# A nanobody against the RelE toxin of Oceanicoccus sagamiensis

A helical surface that mixes charged and nonpolar side chains poses a problem of recognition: a binder must cover the hydrocarbon while finding partners for any charges it takes away from water. The addiction module toxin RelE from Oceanicoccus sagamiensis presents such a site, bordered by strand and loop residues. All structures and effects described here come from computed assessments of the interface, not from measurement.

Target sequence: MKKFAFVNDAAEREYKGLPVDIQDEFGKDLRRIQYGQNPELVIRHLNSLGAGVVELKINGSPAFRCVYVVKYLDTVVVLHSFTKTTNGVDRQAMKVAEQRLKELKAAL

Starting nanobody: EVQLVESGGGLVQAGGSLRLFCAASGFTVSDNYIAWLRQAPGKRREWVALIKSDGRTSYADSVKDRFTISRDNAKNTVSLQMNSLKPEDTAIYFCARDDETIYDLWGQGTQVTVSS

Structure prediction before any mutation:
């Protein structure tokens, strides 16, 4: 079973700030990924940010996203969680995830 | 055999204060992450505060600087001090054990009502 971490305290607070039922849905999939299973939620591969970066998606009004990476330290690392404010790619959210991936890599 | 039990809820005037307690049995609060959450009428349950096993704390923006989570290891309890209460703080408050991705143990909840 892979380990689990939030990349930093801000990533943890973002995740905890999601509605509890949304945390439950993301958390079930994050647990599946720790066991080497496929997530059941809709995903998007974010290879432009880095190898192994994936976005879990919960659609609706509002929609929610959880970006994680699995490439490093045998660990599922949550980089950024957010409520979707636009229809399409959230440029700000991708910048946040990208910066935190750099921070994770620098700490290896 | 493991359980969490909340107490200390009640009716309070806006601007007032209230202290909630969460008593744990069957496990040690200082070895665990314990959270307070709340659910207002017609709203989704939301996180309020967290205390980690190492004693670090964090808060939702809506309650930061007004609420304080703390732990009493001798009594095996976690408490939530709520100051400067507002009508929008009216909710059922729950304590829960936080397993980082999910909450794996819940109390029954205690009602807090803040009147204007």
């Amino acid at each position: 079973m892979k380990k689990f971490a939030f990349v930093n305290d801000a990533a943890e607070r973002e995740y905890k700030g999601l509605p509890v039922d949304i945390q439950d849905e993301f958390g079930k999939d994050l647990r599946r990924i720790q066991y080497g299973q496929n997530p059941e939620l809709v995903i998007r591969h974010l290879n432009s940010l880095g190898a192994g970066v994936v976005e879990l998606k919960i659609n609706g009004s509002p929609a929610f996203r959880c970006v994680y990476v699995v490439k490093y330290l045998d660990t599922v690392v949550v980089l950024h969680s957010f409520t979707k404010t636009t229809n399409g790619v959230d440029r700000q959210a991708m910048k946040v995830a990208e910066q935190r991936l750099k921070e994770l890599k620098a700490a290896l | 055999e493991v359980q969490l039990v909340e107490s200390g809820g009640g009716l309070v005037q806006a601007g007032g204060s209230l202290r909630l307690f969460c008593a744990a049995s069957g496990f040690t609060v200082s070895d665990n992450y314990i959270a307070w959450l709340r659910q207002a009428p017609g709203k989704r349950r939301e996180w309020v505060a967290l205390i980690k096993s190492d004693g670090r704390t964090s808060y939702a923006d809506s309650v930061k600087d007004r609420f304080t989570i703390s732990r009493d290891n001798a009594k095996n309890t976690v408490s939530l001090q709520m100051n400067s209460l507002k009508p929008e703080d009216t909710a059922i408050y729950f304590c829960a054990r936080d397993d980082e991705t999910i909450y794996d143990l819940w109390g029954q909840g205690t009602q807090v009502t803040v009147s204007s």

Residues are numbered sequentially along each chain, not by an antibody convention. Each design makes one edit to the incumbent, the best binder so far.

## 1. Lys52 to Asn

Lys52, in the binder's CDR2, forms a salt bridge with the target's Glu12. Changing it to Asn is expected to reduce affinity sharply, and no reliable pose emerges. Asn is shorter and neutral, so the missing ion pair is the likely cause. Lys stays.

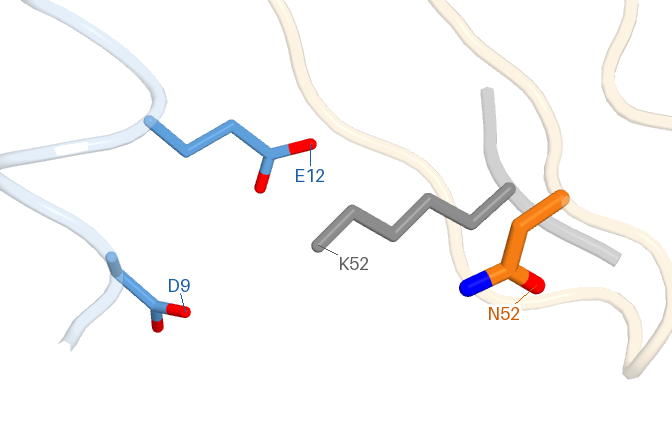
Lys52 to Asn near the target's Asp9 and Glu12, with the old side chain gray, the new one orange and target residues blue. Each close-up shows one of several predicted models, with close polar atoms joined by dashes; the text counts only contacts that most of the models share.

## 2. Glu100 to Asp

Glu100, in CDR3, rests against the target's Phe4 and hydrogen-bonds through its backbone to Lys16. The predicted effect of shortening it to Asp is negative. Both contacts persist, so they do not explain the decline, though a carboxylate held closer to the backbone may be harder to accommodate. Glu remains.

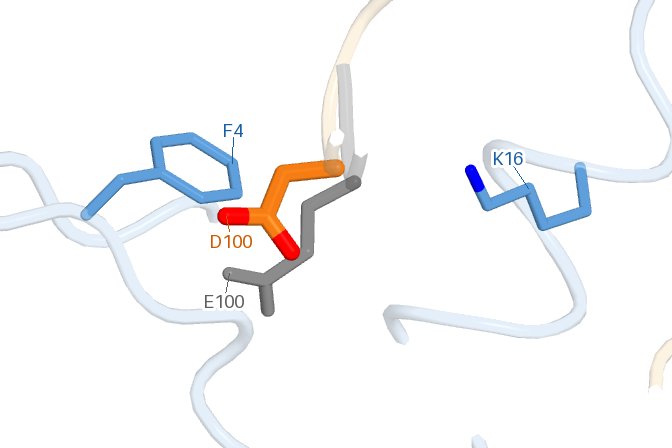
Glu100 to Asp, with the target's Phe4 and Lys16.

## 3. Ile102 to Phe

Ile102, also in CDR3, lies over the target's Gly27, where the absence of a side chain exposes the helix backbone. With Phe in its place, the predicted effect is neutral. The ring covers Gly27 and reaches Arg31, apparently to no net benefit, and the incumbent keeps Ile.

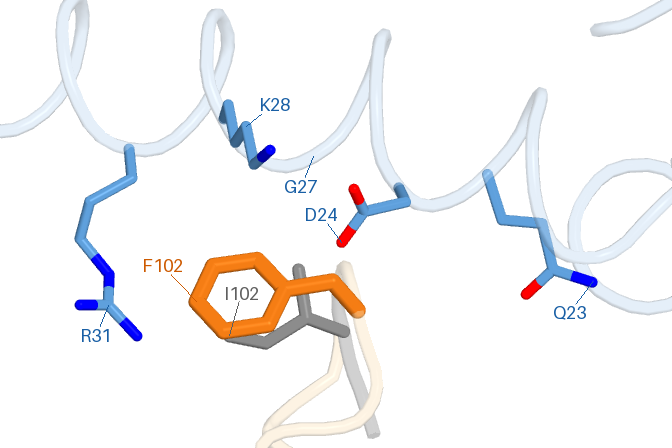
Ile102 to Phe beside the target's Gln23, Asp24, Gly27, Lys28 and Arg31.

## 4. Thr101 to Asp

Thr101 of CDR3 packs against the target's Phe4, Gly27 and Leu30, and hydrogen-bonds to Arg31 and, through the backbone, to Tyr15. Substituting Asp has a strongly negative predicted effect and leaves the binder without a dependable pose. Despite the nearby arginine, this largely nonpolar niche probably cannot repay the cost of stripping water from a carboxylate. Thr is retained.

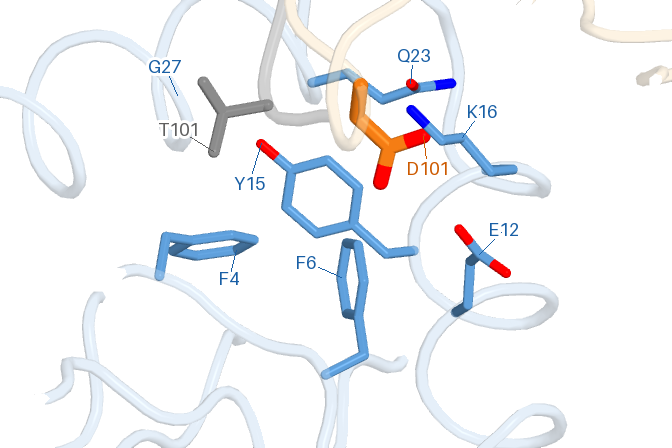
Thr101 to Asp, laid onto the earlier design's pose, with target residues including Phe4, Tyr15 and Gly27.

## 5. Leu50 to Ile

The binder's Leu50, in CDR2, only grazes the target's Glu12. Exchanging it for its isomer Ile is expected to reduce affinity greatly, and the edit is dropped. Ile makes no consistent target contact, but so faint a loss hardly accounts for the result. Branching nearer the backbone may disturb neighboring binder residues.

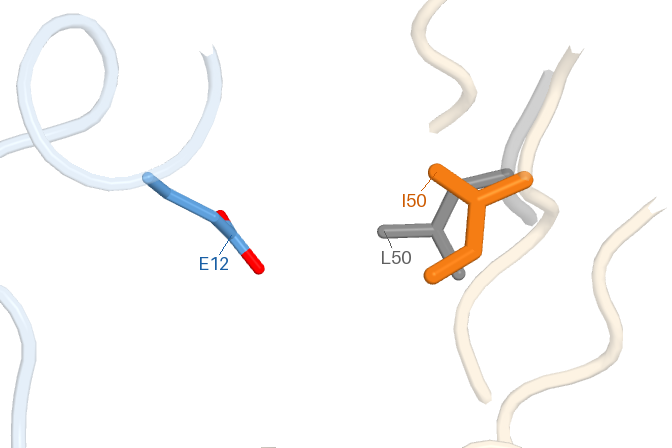
Leu50 to Ile near the target's Glu12.

## 6. Glu100 to Gly

This design removes the side chain of Glu100, which leans on the target's Phe4 while its backbone bonds to Lys16. The predicted effect is positive, and the Gly100 design becomes the incumbent.

Gly merely brushes the target's Phe4 and Phe6, so added contact is not the explanation. Since it outperforms both Glu and Asp, the gain may come from removing a charge beside an aromatic ring, or from letting the loop bend more freely.

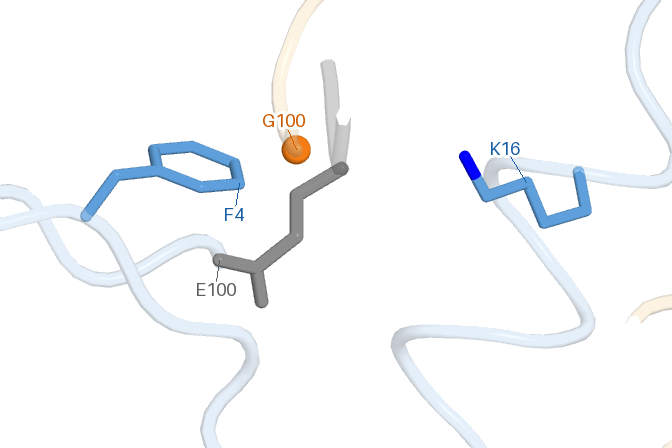
Glu100 to Gly, with the target's Phe4 and Lys16.

## 7. Tyr103 to Lys

Tyr103 of CDR3 covers the target's Val20 and hydrogen-bonds to Gln23. For Lys at this position, the predicted effect is strongly negative, so Tyr stays.

Lys keeps a bond to Gln23 but gives up the Val20 packing and brings positive charge near the target's Lys16. The binder's Arg45 also loses its backbone bond to Val20, although Gly100 gains one to Lys16. Repulsion and poorer packing probably both contribute.

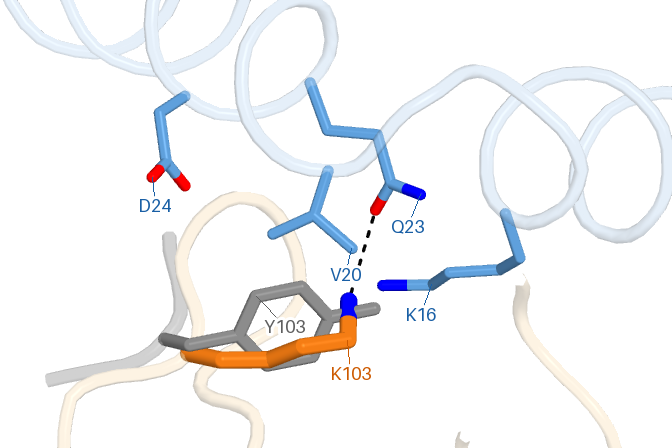
Tyr103 to Lys among the target's Lys16, Val20, Gln23 and Asp24.

## 8. Ile102 to Leu

Ile102, which sits on the target's Gly27, is changed to Leu. This edit is expected to enhance affinity and is carried forward. Leu spreads along the target helix over Asp24, Gly27 and Lys28. The isomers are equal in size, so shape is the likely reason: a branch farther from the backbone seems to suit this shallow surface.

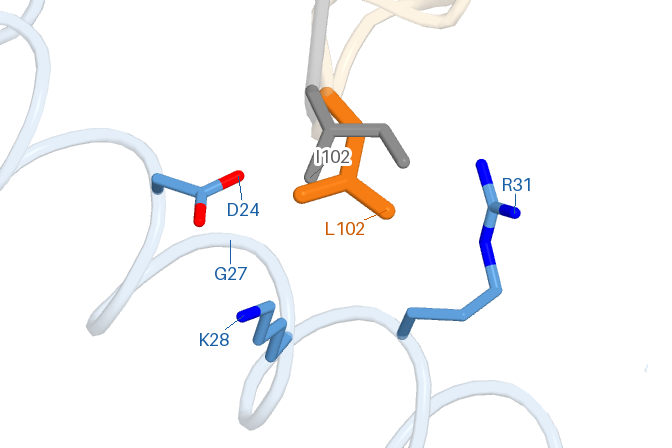
Ile102 to Leu against the target's Asp24, Gly27, Lys28 and Arg31.

## 9. Leu102 to Tyr

Tyr replaces Leu102, which spans the target's Asp24, Gly27 and Lys28. A large reduction in affinity is expected, and Leu remains. Like Phe earlier, Tyr contacts Gly27 and Arg31, leaving Asp24 and Lys28. A rigid ring seems to follow the helix less well, and a regained backbone bond from the binder's Thr101 to the target's Tyr15 does not compensate.

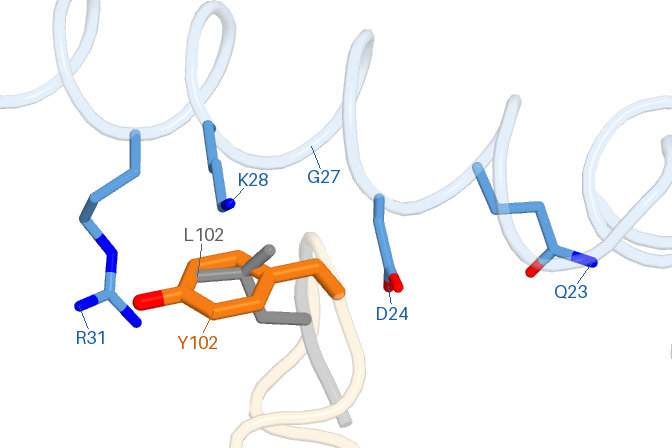
Leu102 to Tyr beside the target's Gln23, Asp24, Gly27, Lys28 and Arg31.

## 10. Leu102 to Gly

Here Gly takes the place of Leu102 over the target's Asp24, Gly27 and Lys28. The predicted effect is negative and large, so the incumbent stands. Only a faint touch on Asp24 survives, and the binder's framework Leu37 loses contact with the target's Val20, though the Thr101 bond to Tyr15 returns. Lost nonpolar coverage is the simplest explanation.

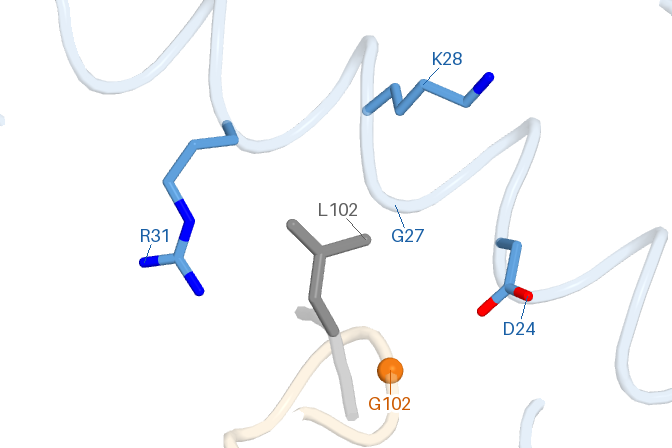
Leu102 to Gly, with the target's Asp24, Gly27, Lys28 and Arg31.

## 11. Leu102 to Gln

Gln puts a polar amide where Leu102 meets the target's Asp24, Gly27 and Lys28. It is expected to reduce affinity substantially and is not adopted.

Yet Gln packs against Gly27 and Lys28 and hydrogen-bonds to Asp24, while Thr101 again bonds to Tyr15. These bonds probably do little more than replace bonds to water, whereas Leu gains from burying hydrocarbon.

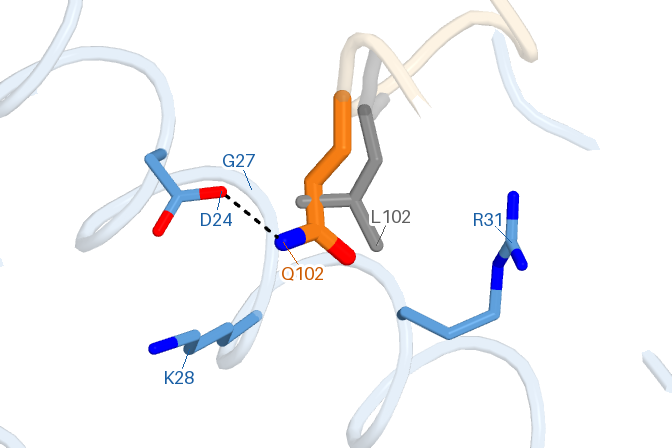
Leu102 to Gln against the target's Asp24, Gly27, Lys28 and Arg31.

## 12. Ser58 to Ala

Ser58, in CDR2, has only a glancing contact with the target's Glu12. Changing it to Ala leaves expected affinity essentially unchanged. Ala has no lasting contact with the target, which suggests that the hydroxyl contributes little. The incumbent keeps Ser.

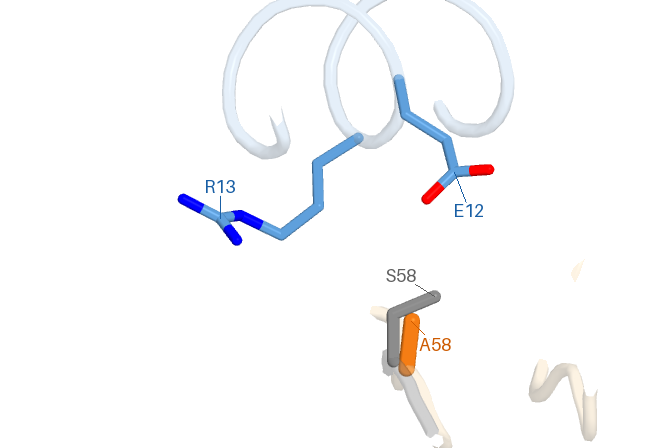
Ser58 to Ala near the target's Glu12 and Arg13.

## 13. Thr101 to Ile

In the incumbent, Thr101 touches the target's Phe4 and Leu30 and hydrogen-bonds to Arg31. The predicted effect of Ile is positive, making this design the new incumbent.

Ile gives up the Arg31 bond and packs against Phe4, Gly27 and Leu30. Nearby, the binder's Gly100 gains a backbone bond to Lys16, and Leu102 loses contact with Lys28. Ile preserves the branching of Thr while trading hydroxyl for hydrocarbon, which probably fills the niche better.

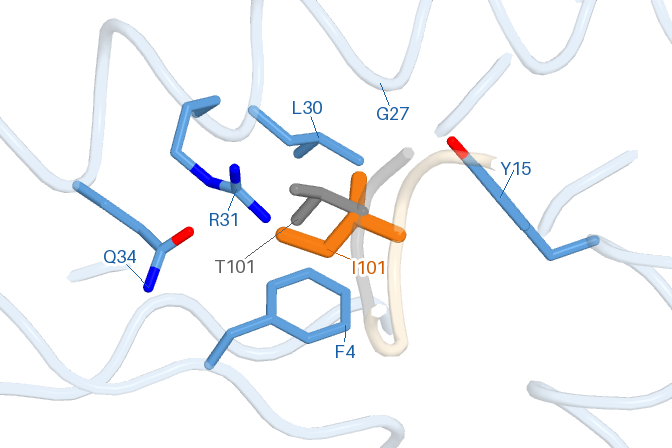
Thr101 to Ile among the target's Phe4, Tyr15, Gly27, Leu30, Arg31 and Gln34.

## 14. Ile101 to Ala

Ile101, seated against the target's Phe4, Gly27 and Leu30, is trimmed to Ala. The edit is expected to reduce affinity, and Ile stays. Ala still touches Phe4 and Leu30 but misses Gly27. Although its backbone bonds to Tyr15 and the binder's Leu102 reaches Arg31, a methyl group probably leaves the niche underfilled.

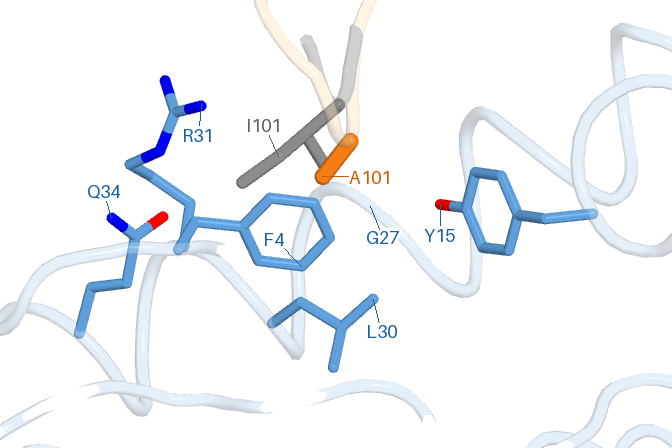
Ile101 to Ala among the target's Phe4, Tyr15, Gly27, Leu30, Arg31 and Gln34.

## 15. Ile101 to Asp

Asp replaces Ile101 at its contact with the target's Phe4, Gly27 and Leu30. The predicted effect is severely negative, with no credible pose, and the edit is discarded. This echoes design 4 and suggests that burying charge here costs more than leaving space.

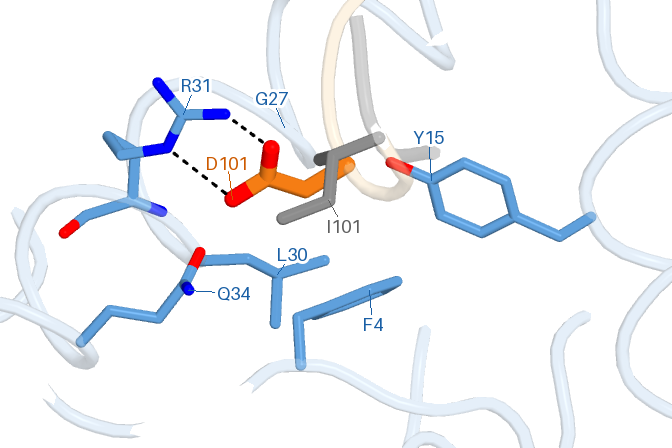
Ile101 to Asp, with the target's Phe4, Tyr15, Gly27, Leu30, Arg31 and Gln34.

## 16. Leu102 to Gly

With Ile101 beside it, Leu102 covers the target's Asp24 and Gly27, and it is again changed to Gly. Expected affinity is much reduced, so Leu is kept. Gly makes no stable target contact, and better packing at the neighboring position apparently cannot make up for it.

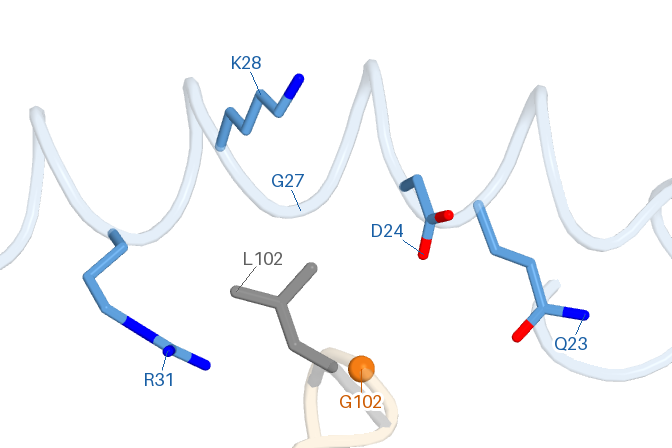
Leu102 to Gly beside the target's Gln23, Asp24, Gly27, Lys28 and Arg31.

## What this target asks of a binder

The best overall is design 13, which carries Glu100 to Gly, Thr101 to Ile and Ile102 to Leu. Its interface is modelled with confidence, and its predicted affinity is far above that of the starting nanobody.

Final nanobody: EVQLVESGGGLVQAGGSLRLFCAASGFTVSDNYIAWLRQAPGKRREWVALIKSDGRTSYADSVKDRFTISRDNAKNTVSLQMNSLKPEDTAIYFCARDDGILYDLWGQGTQVTVSS

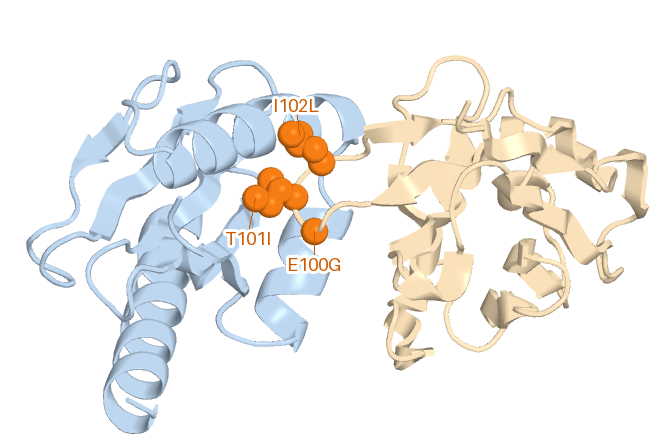
The final complex, with the target pale blue, the binder pale orange and side chains that differ from the start as orange spheres.

The predictions favor a nonpolar core in CDR3. Binder position 101 prefers a branched hydrocarbon, Ile, against the target's Phe4, Gly27 and Leu30. Position 102 prefers Leu over Asp24 and Gly27, while Tyr103 covers Val20 and bonds to Gln23. Gly suits position 100 better than either acid.

Complementary charges surround this core. The binder's Lys52 pairs with the target's Glu12, Arg44 with Asp21, Arg56 with Asp9, Asp98 with Lys16, and Asp99 with Arg31. From the framework, Arg45 and Trp106 meet the target's Val20, and Trp47 meets Lys16. Of these binder residues, only Lys52 is tested by an edit, and the predictions favor keeping it, along with nearby Leu50.

They disfavor Asp or Ala at 101, a ring, an amide or Gly in place of Leu102, and Lys at 103. At 101 and 102, well-fitted hydrocarbon is predicted to be worth more than an extra hydrogen bond.